# Mutations in a minibinder against a Sneathiella v-SNARE domain protein

The starting design was a 65-residue, three-helix minibinder directed at a vesicle transport v-SNARE N-terminal domain-containing protein from Sneathiella sp. All structures and outcomes described here were computed, not measured in experiments.

Target sequence: MAFGAPVAFAANTSATTSESDVSVEDVQAKISETFDSISNYTVDQRDEAVESIKETLAELDQEIDELEADARDQWADMSEATREKTSAALVELRKQRNMLGEQFGAMQQGADSTWDDMKAGLADAWAAVKEAWQNVIGSEKAE

Starting binder sequence: PSIEEIRRLFEELRRMRRDGSGSREEIRRLARRLRRDIDESDPPPDALDMPIFREELRFVERDLQ

Modelled complex:
């Protein structure tokens, strides 16, 4: 049978255990760098650009999923006004993300004569996504 | 079908389209499945997820034409 507790060992933590310190600002900056760097790709580097954008869109999709999940978790506690603002902002964010995907799809099909236009369209679409993302963050700050 | 099941199917569809991993026929089949599931669901009018699902599916369906 058990008799007495074992002697407690008080140890300083010597192993580093930490959560990621990645902030929304850091993620947005990383994604912006990808879309800014597209201007440097030539049409011969289309496959490399496509792979870089795929990885970046996967990160973007994870962040949008987190925004939606956060809103879902807080939905019952939101005022009607905050619900309306947050819902509209999330729908707009998804709309802009979908438009970015259309621009990316055009790039994947590879019309050489429009490479500069495709790059510009992709950069514009990212700017629209970033603005919508920032509006979602702003909508969650109820008065 | 539950909102959670529909959400998982959208996540799969999104992955397939982003990665180019699904055939056009597979993506079309999944989009038709999602349209049916959304039309058959009866979520509250103010549900957060349903307007987002409809927006994303509209783009996918247009792209498949």
């Amino acid at each position: 049978m058990a008799f007495g507790a074992p002697v407690a060992f008080a140890a300083n933590t010597s192993a580093t255990t930490s959560e990621s310190d990645v902030s929304v600002e850091d993620v947005q900056a990383k994604i912006s760098e990808t879309f800014d760097s597209i201007s440097n790709y030539t049409v011969d580097q289309r496959d490399e650009a496509v792979e870089s954008i795929k990885e970046t869109l996967a990160e973007l999709d994870q962040e949008i999923d987190e925004l939606e999940a956060d809103a879902r978790d807080q939905w019952a506690d939101m005022s009607e006004a905050t619900r309306e603002k947050t819902s509209a902002a999330l729908v707009e964010l998804r709309k802009q993300r979908n438009m970015l995907g259309e621009q990316f799809g055009a790039m994947q099909q590879g019309a050489d004569s429009t490479w500069d236009d495709m790059k510009a369209g992709l950069a514009d679409a990212w700017a629209a996504v970033k603005e919508a993302w920032q509006n979602v963050i702003g909508s969650e700050k109820a008065e | 079908p539950s909102i959670e099941e529909i959400r998982r199917l959208f996540e799969e569809l999104r992955r397939m389209r982003r990665d180019g991993s699904g055939s056009r026929e597979e993506i079309r089949r999944l989009a038709r499945r999602l349209r049916r599931d959304i039309d058959e669901s009866d979520p509250p009018p103010d549900a957060l997820d349903m307007p987002i699902f409809r927006e994303e599916l509209r783009f996918v369906e247009r792209d498949l034409q």

The binder lay against the target's helices through its own helices 1 and 3. From helix 1, Arg14 and Arg18 formed salt bridges with target Asp65 and Asp61. From helix 3, Leu48, Ile52 and Phe59 supplied nonpolar contact along a stretch running from target Trp75 past Leu90 to Met99. Binder Asp49, Glu56 and Arg62 paired with target Arg72, Arg94 and Glu102, respectively. Each round mutated the working design, meaning the best one so far.

## Round 1: R7E/P51I/E55D

Against the target, R7E/P51I/E55D made for a far worse predicted binder, and the starting design was kept. Binder Arg7, in helix 1, had rested against target Arg72 despite their like charges. In helix 3, Pro51 had grazed target Val91, and Glu55 had met Val91 and Lys95. The variant could not be placed reliably, so any benefit of an opposite charge beside Arg72 could not be assessed.

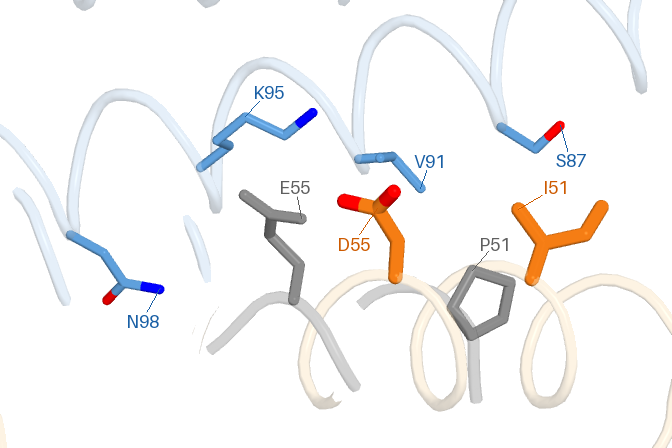
Binder mutations E55D and P51I near target Ser87, Val91, Lys95 and Asn98, with old side chains gray, new ones orange and target residues blue. Throughout, dashed lines are the polar contacts of just the one model drawn; the text counts only contacts that most of the models share.

## Round 2: A47E

Carrying A47E, the binder was predicted to bind better and became the working design. Ala47, in helix 3, had no consistent contact, whereas Glu47 just reached target Trp75. Meanwhile, binder Leu48 lost contact with target Leu90. So light a new contact did not clearly explain the gain.

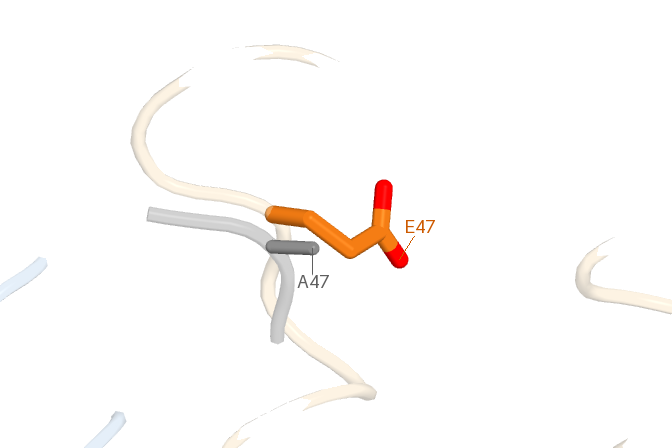
Binder mutation A47E, with no target residue near enough to be drawn.

## Round 3: P51I/I52L/F59L

The entry P51I/I52L/F59L was a predicted improvement on the working design, and all three helix 3 mutations were carried forward. Ile51 settled against target Ser87, which proline had only brushed. Leu52 kept target Glu68 and Leu90 but left Arg94. Position 59 shifted from target Asn98 and Glu102 to Arg94, Lys95 and Asn98.

Binder Arg17 and Asp63 gained hydrogen bonds to target Asn98, and binder Glu47 closed on Trp75, although binder Asp46 lost its bonds to Trp75 and Arg83. Replacing proline may also have steadied the helix, but this round did not separate the mutations' effects.

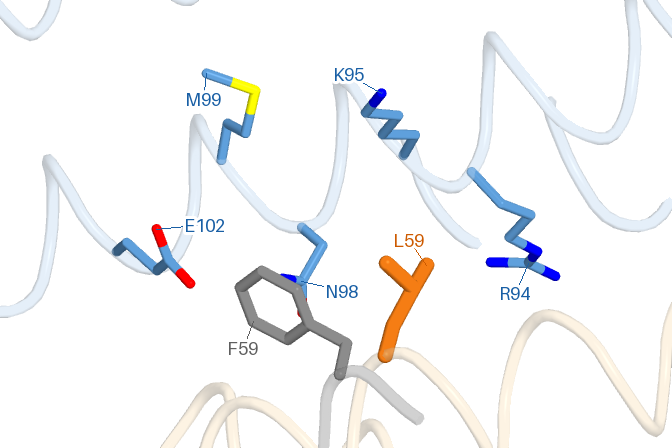
Binder mutation F59L near target Arg94, Lys95, Asn98, Met99 and Glu102.

## Round 4: E11D/I51L/E56F

Judged against the working design, E11D/I51L/E56F conferred greatly diminished predicted binding and was dropped. No dependable bound arrangement emerged. Phenylalanine could not reproduce the salt bridge from binder Glu56 to target Arg94, one plausible cost. However, the variant also reshaped the side chain against target Ser87 and shortened the helix 1 acid near target Asp65.

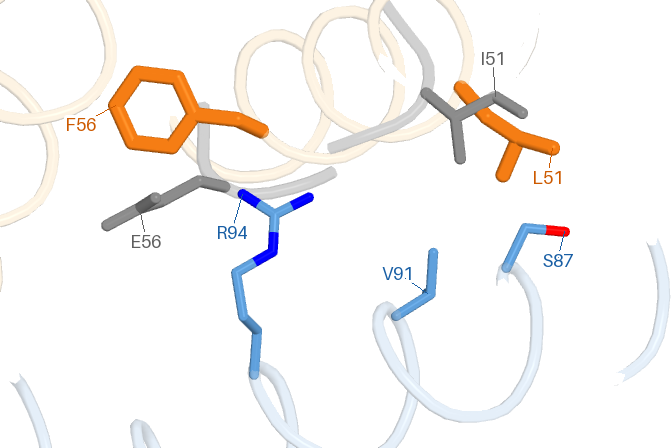
Binder mutations I51L and E56F near target Ser87, Val91 and Arg94.

## Round 5: E47V/L48H/D63I

E47V/L48H/D63I made for a much poorer predicted binder and was discarded. Its placement was uncertain. Binder Leu48 had nestled among target Ala71, Arg72, Trp75 and Ser87, a site that may suit polar histidine poorly. The other helix 3 mutations replaced the glutamate against target Trp75 and the aspartate hydrogen-bonded to target Asn98, so the cause remained open.

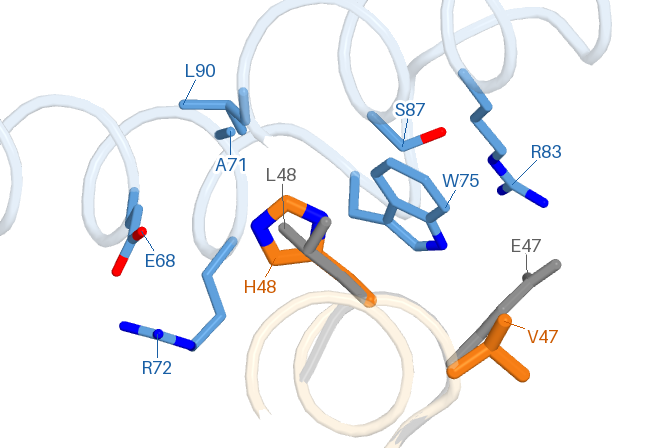
Binder mutations L48H and E47V, overlaid on the earlier design's pose, near target Ala71, Arg72, Trp75 and Ser87.

## Round 6: D19M/L52H/E55S

With D19M/L52H/E55S, the binder was expected to bind far worse, and the working design stood. The model found no convincing complex. Histidine put a polar ring where binder Leu52 had met target Glu68 and Leu90, and serine offered less reach toward target Val91 than Glu55 had. Either could have hurt, as could replacing binder Asp19, which had a backbone hydrogen bond with target Lys54.

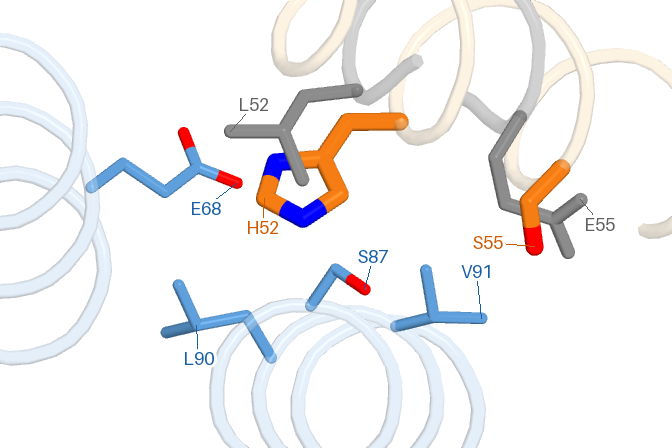
Binder mutations L52H and E55S near target Glu68, Ser87, Leu90 and Val91.

## Round 7: R14K

R14K was a large predicted regression and was rejected. In helix 1, Arg14 had bridged to target Asp65 while lying against target Arg94. Lys14 lost both interactions yet stayed near the positive charge of Arg94. Binder Arg18 also left target Leu57 and Ala58, and binder Asp63 lost its bond to target Asn98. Charge alone seemed insufficient; arginine's reach and flat guanidinium group probably mattered.

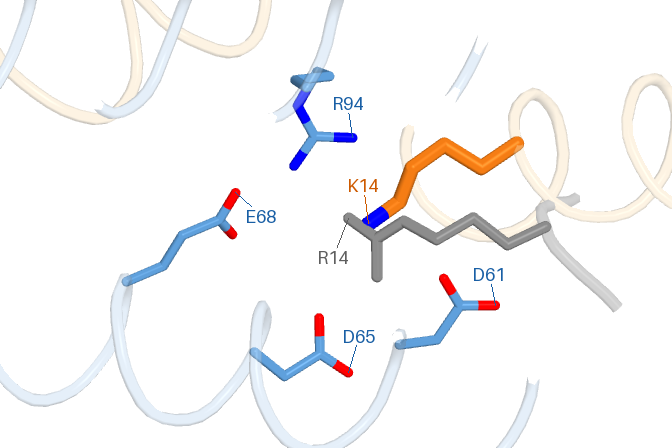
Binder mutation R14K near target Asp61, Asp65, Glu68 and Arg94.

## Round 8: E47M/I51Y/E55Q

Relative to the working design, E47M/I51Y/E55Q sharply diminished predicted binding and was set aside. The original helix 3 residues had touched target Trp75, Ser87 and Val91, respectively. The variant removed two negative charges from a helix facing several target arginines and introduced a bulky ring at position 51. Without a trustworthy structure, charge loss and crowding could not be distinguished.

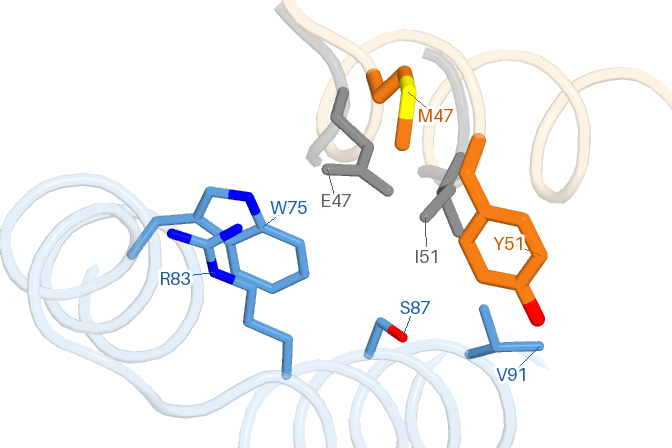
Binder mutations I51Y and E47M, superposed on the earlier design's pose, near target Trp75, Arg83, Ser87 and Val91.

## Round 9: E11R/D19E/D39E

Against the target, E11R/D19E/D39E made for a better predicted binder, which became the working design. In helix 1, Glu11 had placed a negative charge near target Asp65; Arg11 lay against that residue instead, though without a salt bridge. Binder Glu19 preserved the backbone hydrogen bond with target Lys54, and position 39, in helix 2, still had no steady contact. Relief of repulsion was a plausible explanation, but E11R was not tested alone.

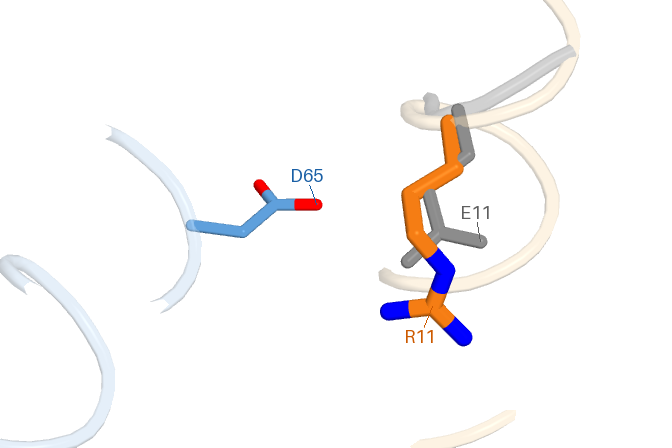
Binder mutation E11R beside target Asp65.

## Round 10: E56D

Carrying E56D, the binder was predicted to bind far worse, so Glu56 was retained. Asp56 still touched target Arg94 and formed the salt bridge. However, binder Leu59 lost Arg94, and binder Arg18 exchanged target Leu57 and Ala58 for the like-charged Arg97. Binder Leu52 gained a backbone hydrogen bond with Arg94. The shorter acid may have kept its bridge at the cost of the surrounding fit.

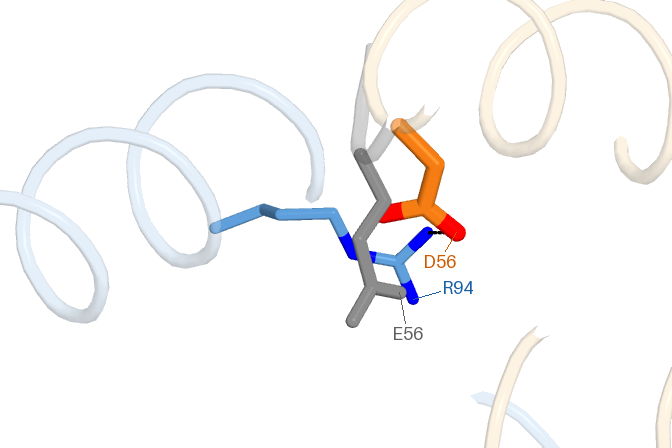
Binder mutation E56D beside target Arg94.

## Round 11: L52I/E55D/L59F

The entry L52I/E55D/L59F was a steep predicted regression and was not adopted. Binder Ile52 kept target Glu68 but lost Leu90, Asp55 still met target Val91, and Phe59 kept target Asn98 but lost Arg94. The binder's Glu56 salt bridge and Asp63 hydrogen bond also disappeared, suggesting a poorer seat for helix 3 as a whole.

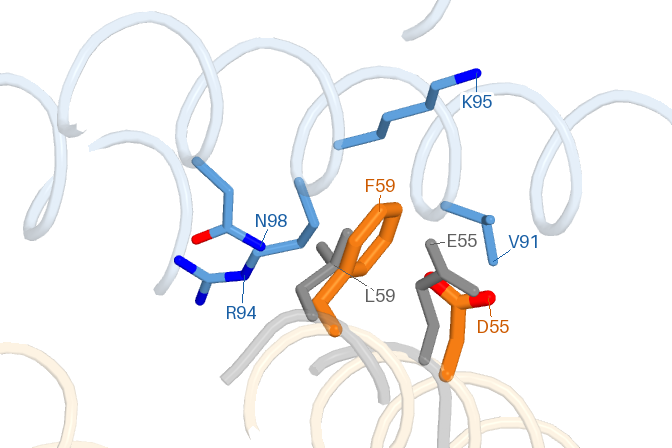
Binder mutations L59F and E55D near target Val91, Arg94, Lys95 and Asn98.

## Round 12: L59F

Judged against the working design, L59F alone conferred diminished predicted binding, and Leu59 stayed. The ring reached target Asn98, Met99 and Glu102 but gave up Arg94. Binder Glu56 lost its bridge to Arg94, and binder Arg17 and Asp63 lost their hydrogen bonds to Asn98. The smaller leucine apparently left room for these polar neighbors to engage.

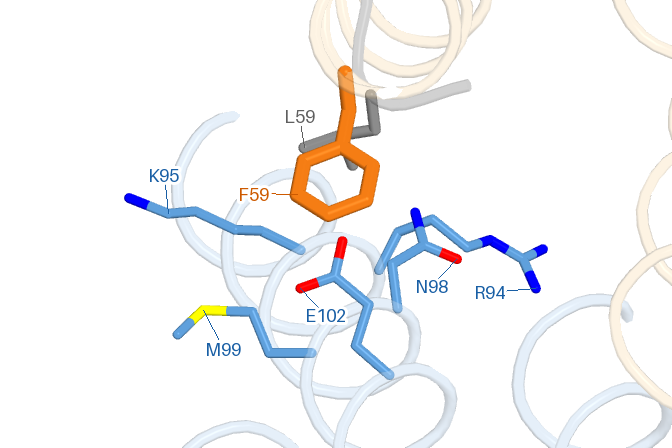
Binder mutation L59F near target Arg94, Lys95, Asn98, Met99 and Glu102.

## Round 13: L52M

L52M made for a far weaker predicted binder and was dropped. Leu52, within helix 3, had fitted against target Glu68 and Leu90, but the methionine variant had no reliable placement. Since both side chains are nonpolar, leucine's branched, less flexible shape may have been the important feature.

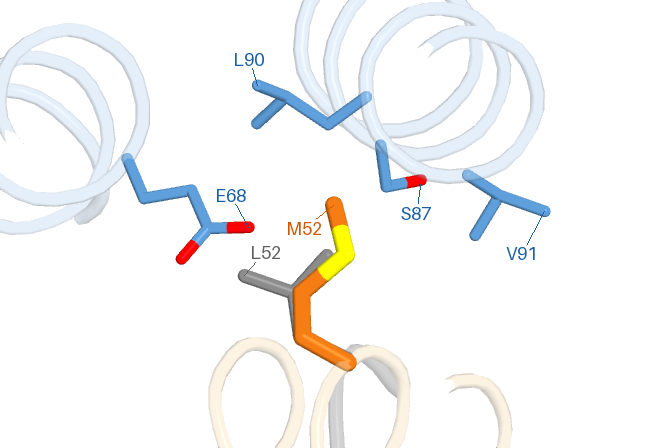
Binder mutation L52M, overlaid on the earlier design's pose, near target Glu68, Ser87, Leu90 and Val91.

## Round 14: R7Q/R18Y/L59N

Carrying R7Q/R18Y/L59N, the binder was expected to bind much worse, and the working design was unchanged. Binder Arg18 had met target Leu57 and Ala58 and bridged to Asp61. Tyr18 instead lay against target Arg97, Asn98 and Gly101, hydrogen-bonding to Asn98. Binder Gln7 only skimmed target Arg72, and Asn59 made no steady contact. The salt bridges of binder Arg14 and Glu56 and the hydrogen bond of Arg17 vanished too, suggesting a shift that the new contacts did not repay.

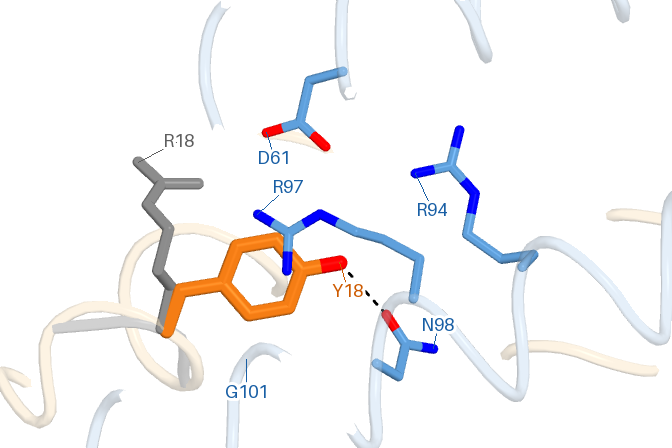
Binder mutation R18Y near target Asp61, Arg94, Arg97, Asn98 and Gly101, with the old binder laid onto the new pose.

## Round 15: R14Y

R14Y was a predicted regression, and Arg14 was kept. Tyrosine gave up the salt bridge to target Asp65 and contacted Asp61, Arg97 and Asn98 instead. Binder Leu48 gained target Leu90 and binder Leu52 gained Arg94, while binder Arg18, Leu59 and Asp63 each lost contact somewhere. The added packing may explain why tyrosine cost less than lysine had, though neither preserved the bridge.

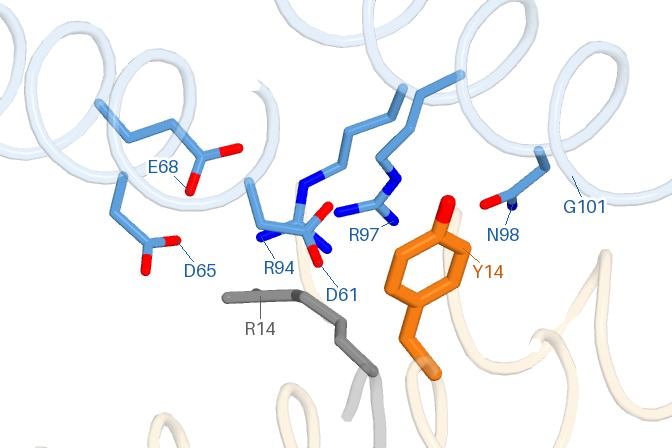
Binder mutation R14Y near target Asp61, Asp65, Arg94, Arg97 and Asn98.

## Round 16: R18H/L48W/E55L

Compared with the working design, R18H/L48W/E55L greatly diminished predicted binding and was discarded. The complex could not be modelled with confidence. Histidine, shorter and mostly neutral, was unlikely to sustain binder Arg18's bridge to target Asp61, and tryptophan may have crowded the site beside target Trp75. Any effect of leucine opposite target Val91 could not be separated.

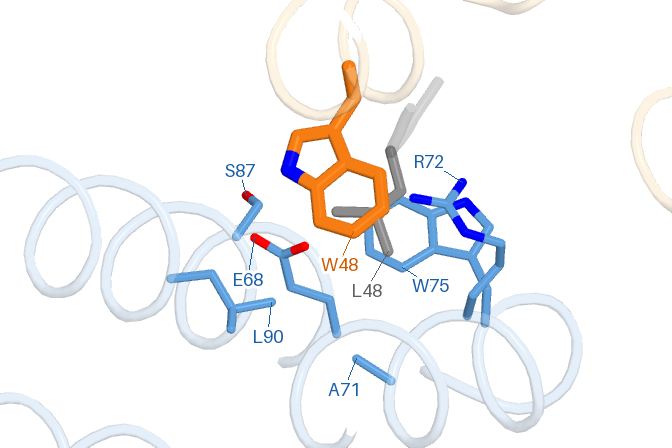
Binder mutation L48W near target Glu68, Ala71, Arg72, Trp75, Ser87 and Leu90.

## Round 17: L52I

Against the target, L52I made for a far worse predicted binder, so Leu52 remained. No credible arrangement was found. Isoleucine branches closer to the backbone and may have fitted poorly between target Glu68 and Leu90. It had reached both in the starting design, however, so the fit probably depended on the surrounding binder residues.

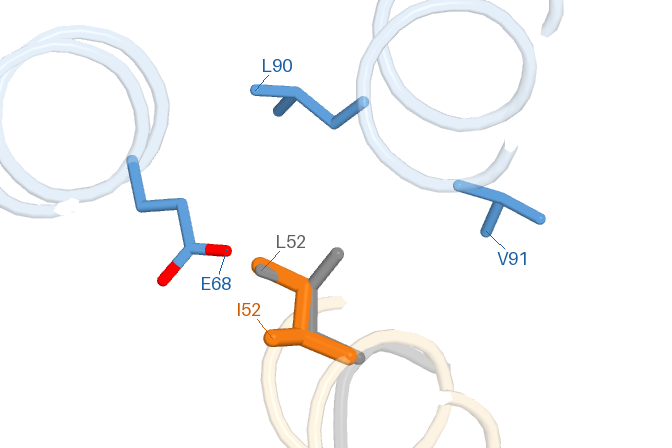
Binder mutation L52I, superposed on the earlier design's pose, near target Glu68, Leu90 and Val91.

## The final design

The best design came from round 9 and was predicted to bind far better than the starting one. It carried E11R/D19E/D39E/A47E/P51I/I52L/F59L.

Final binder sequence: PSIEEIRRLFRELRRMRREGSGSREEIRRLARRLRRDIEESDPPPDELDMILFREELRLVERDLQ

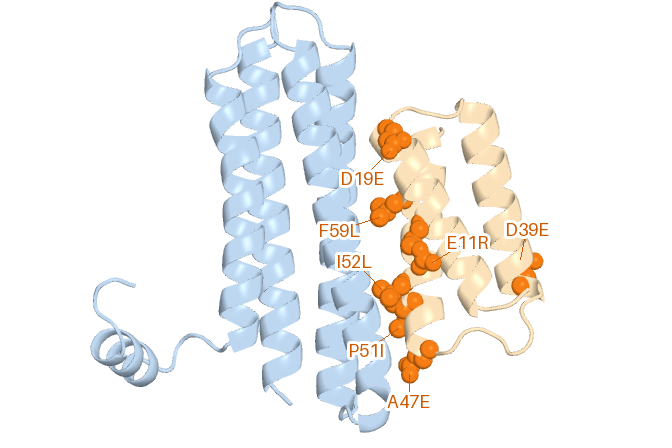
The final complex, with the target pale blue, the binder pale orange and side chains that differ from the start shown as orange spheres.

## What the predictions favor

On binder helix 1, the predictions favor arginines facing the target's acidic residues. Arg14, bridging to target Asp65, outperformed both lysine and tyrosine. Arg18 against target Asp61 and Arg11 beside Asp65 fit the same pattern, though they were changed only in combinations.

On binder helix 3, they favor aliphatic side chains of particular shapes: Leu52 against target Glu68 and Leu90, and Leu59 against target Arg94 and Asn98. Leu48 beside target Trp75 and Ile51 against Ser87 complete this face, with less direct support. Among the helix's acids, glutamate is preferred at position 47 over alanine, and at position 56, opposite target Arg94, over aspartate. Binder Asp49 pairs with target Arg72, while binder Arg17 and Asp63 hydrogen-bond to target Asn98.

The predictions disfavor phenylalanine at binder position 59, and every variant with a new ring at 48, 51 or 52 fared poorly, albeit alongside other mutations. They also warn against assuming that similar residues are interchangeable: R14K, E56D, L52M and L52I each preserved charge or nonpolar character, yet each sharply reduced predicted binding.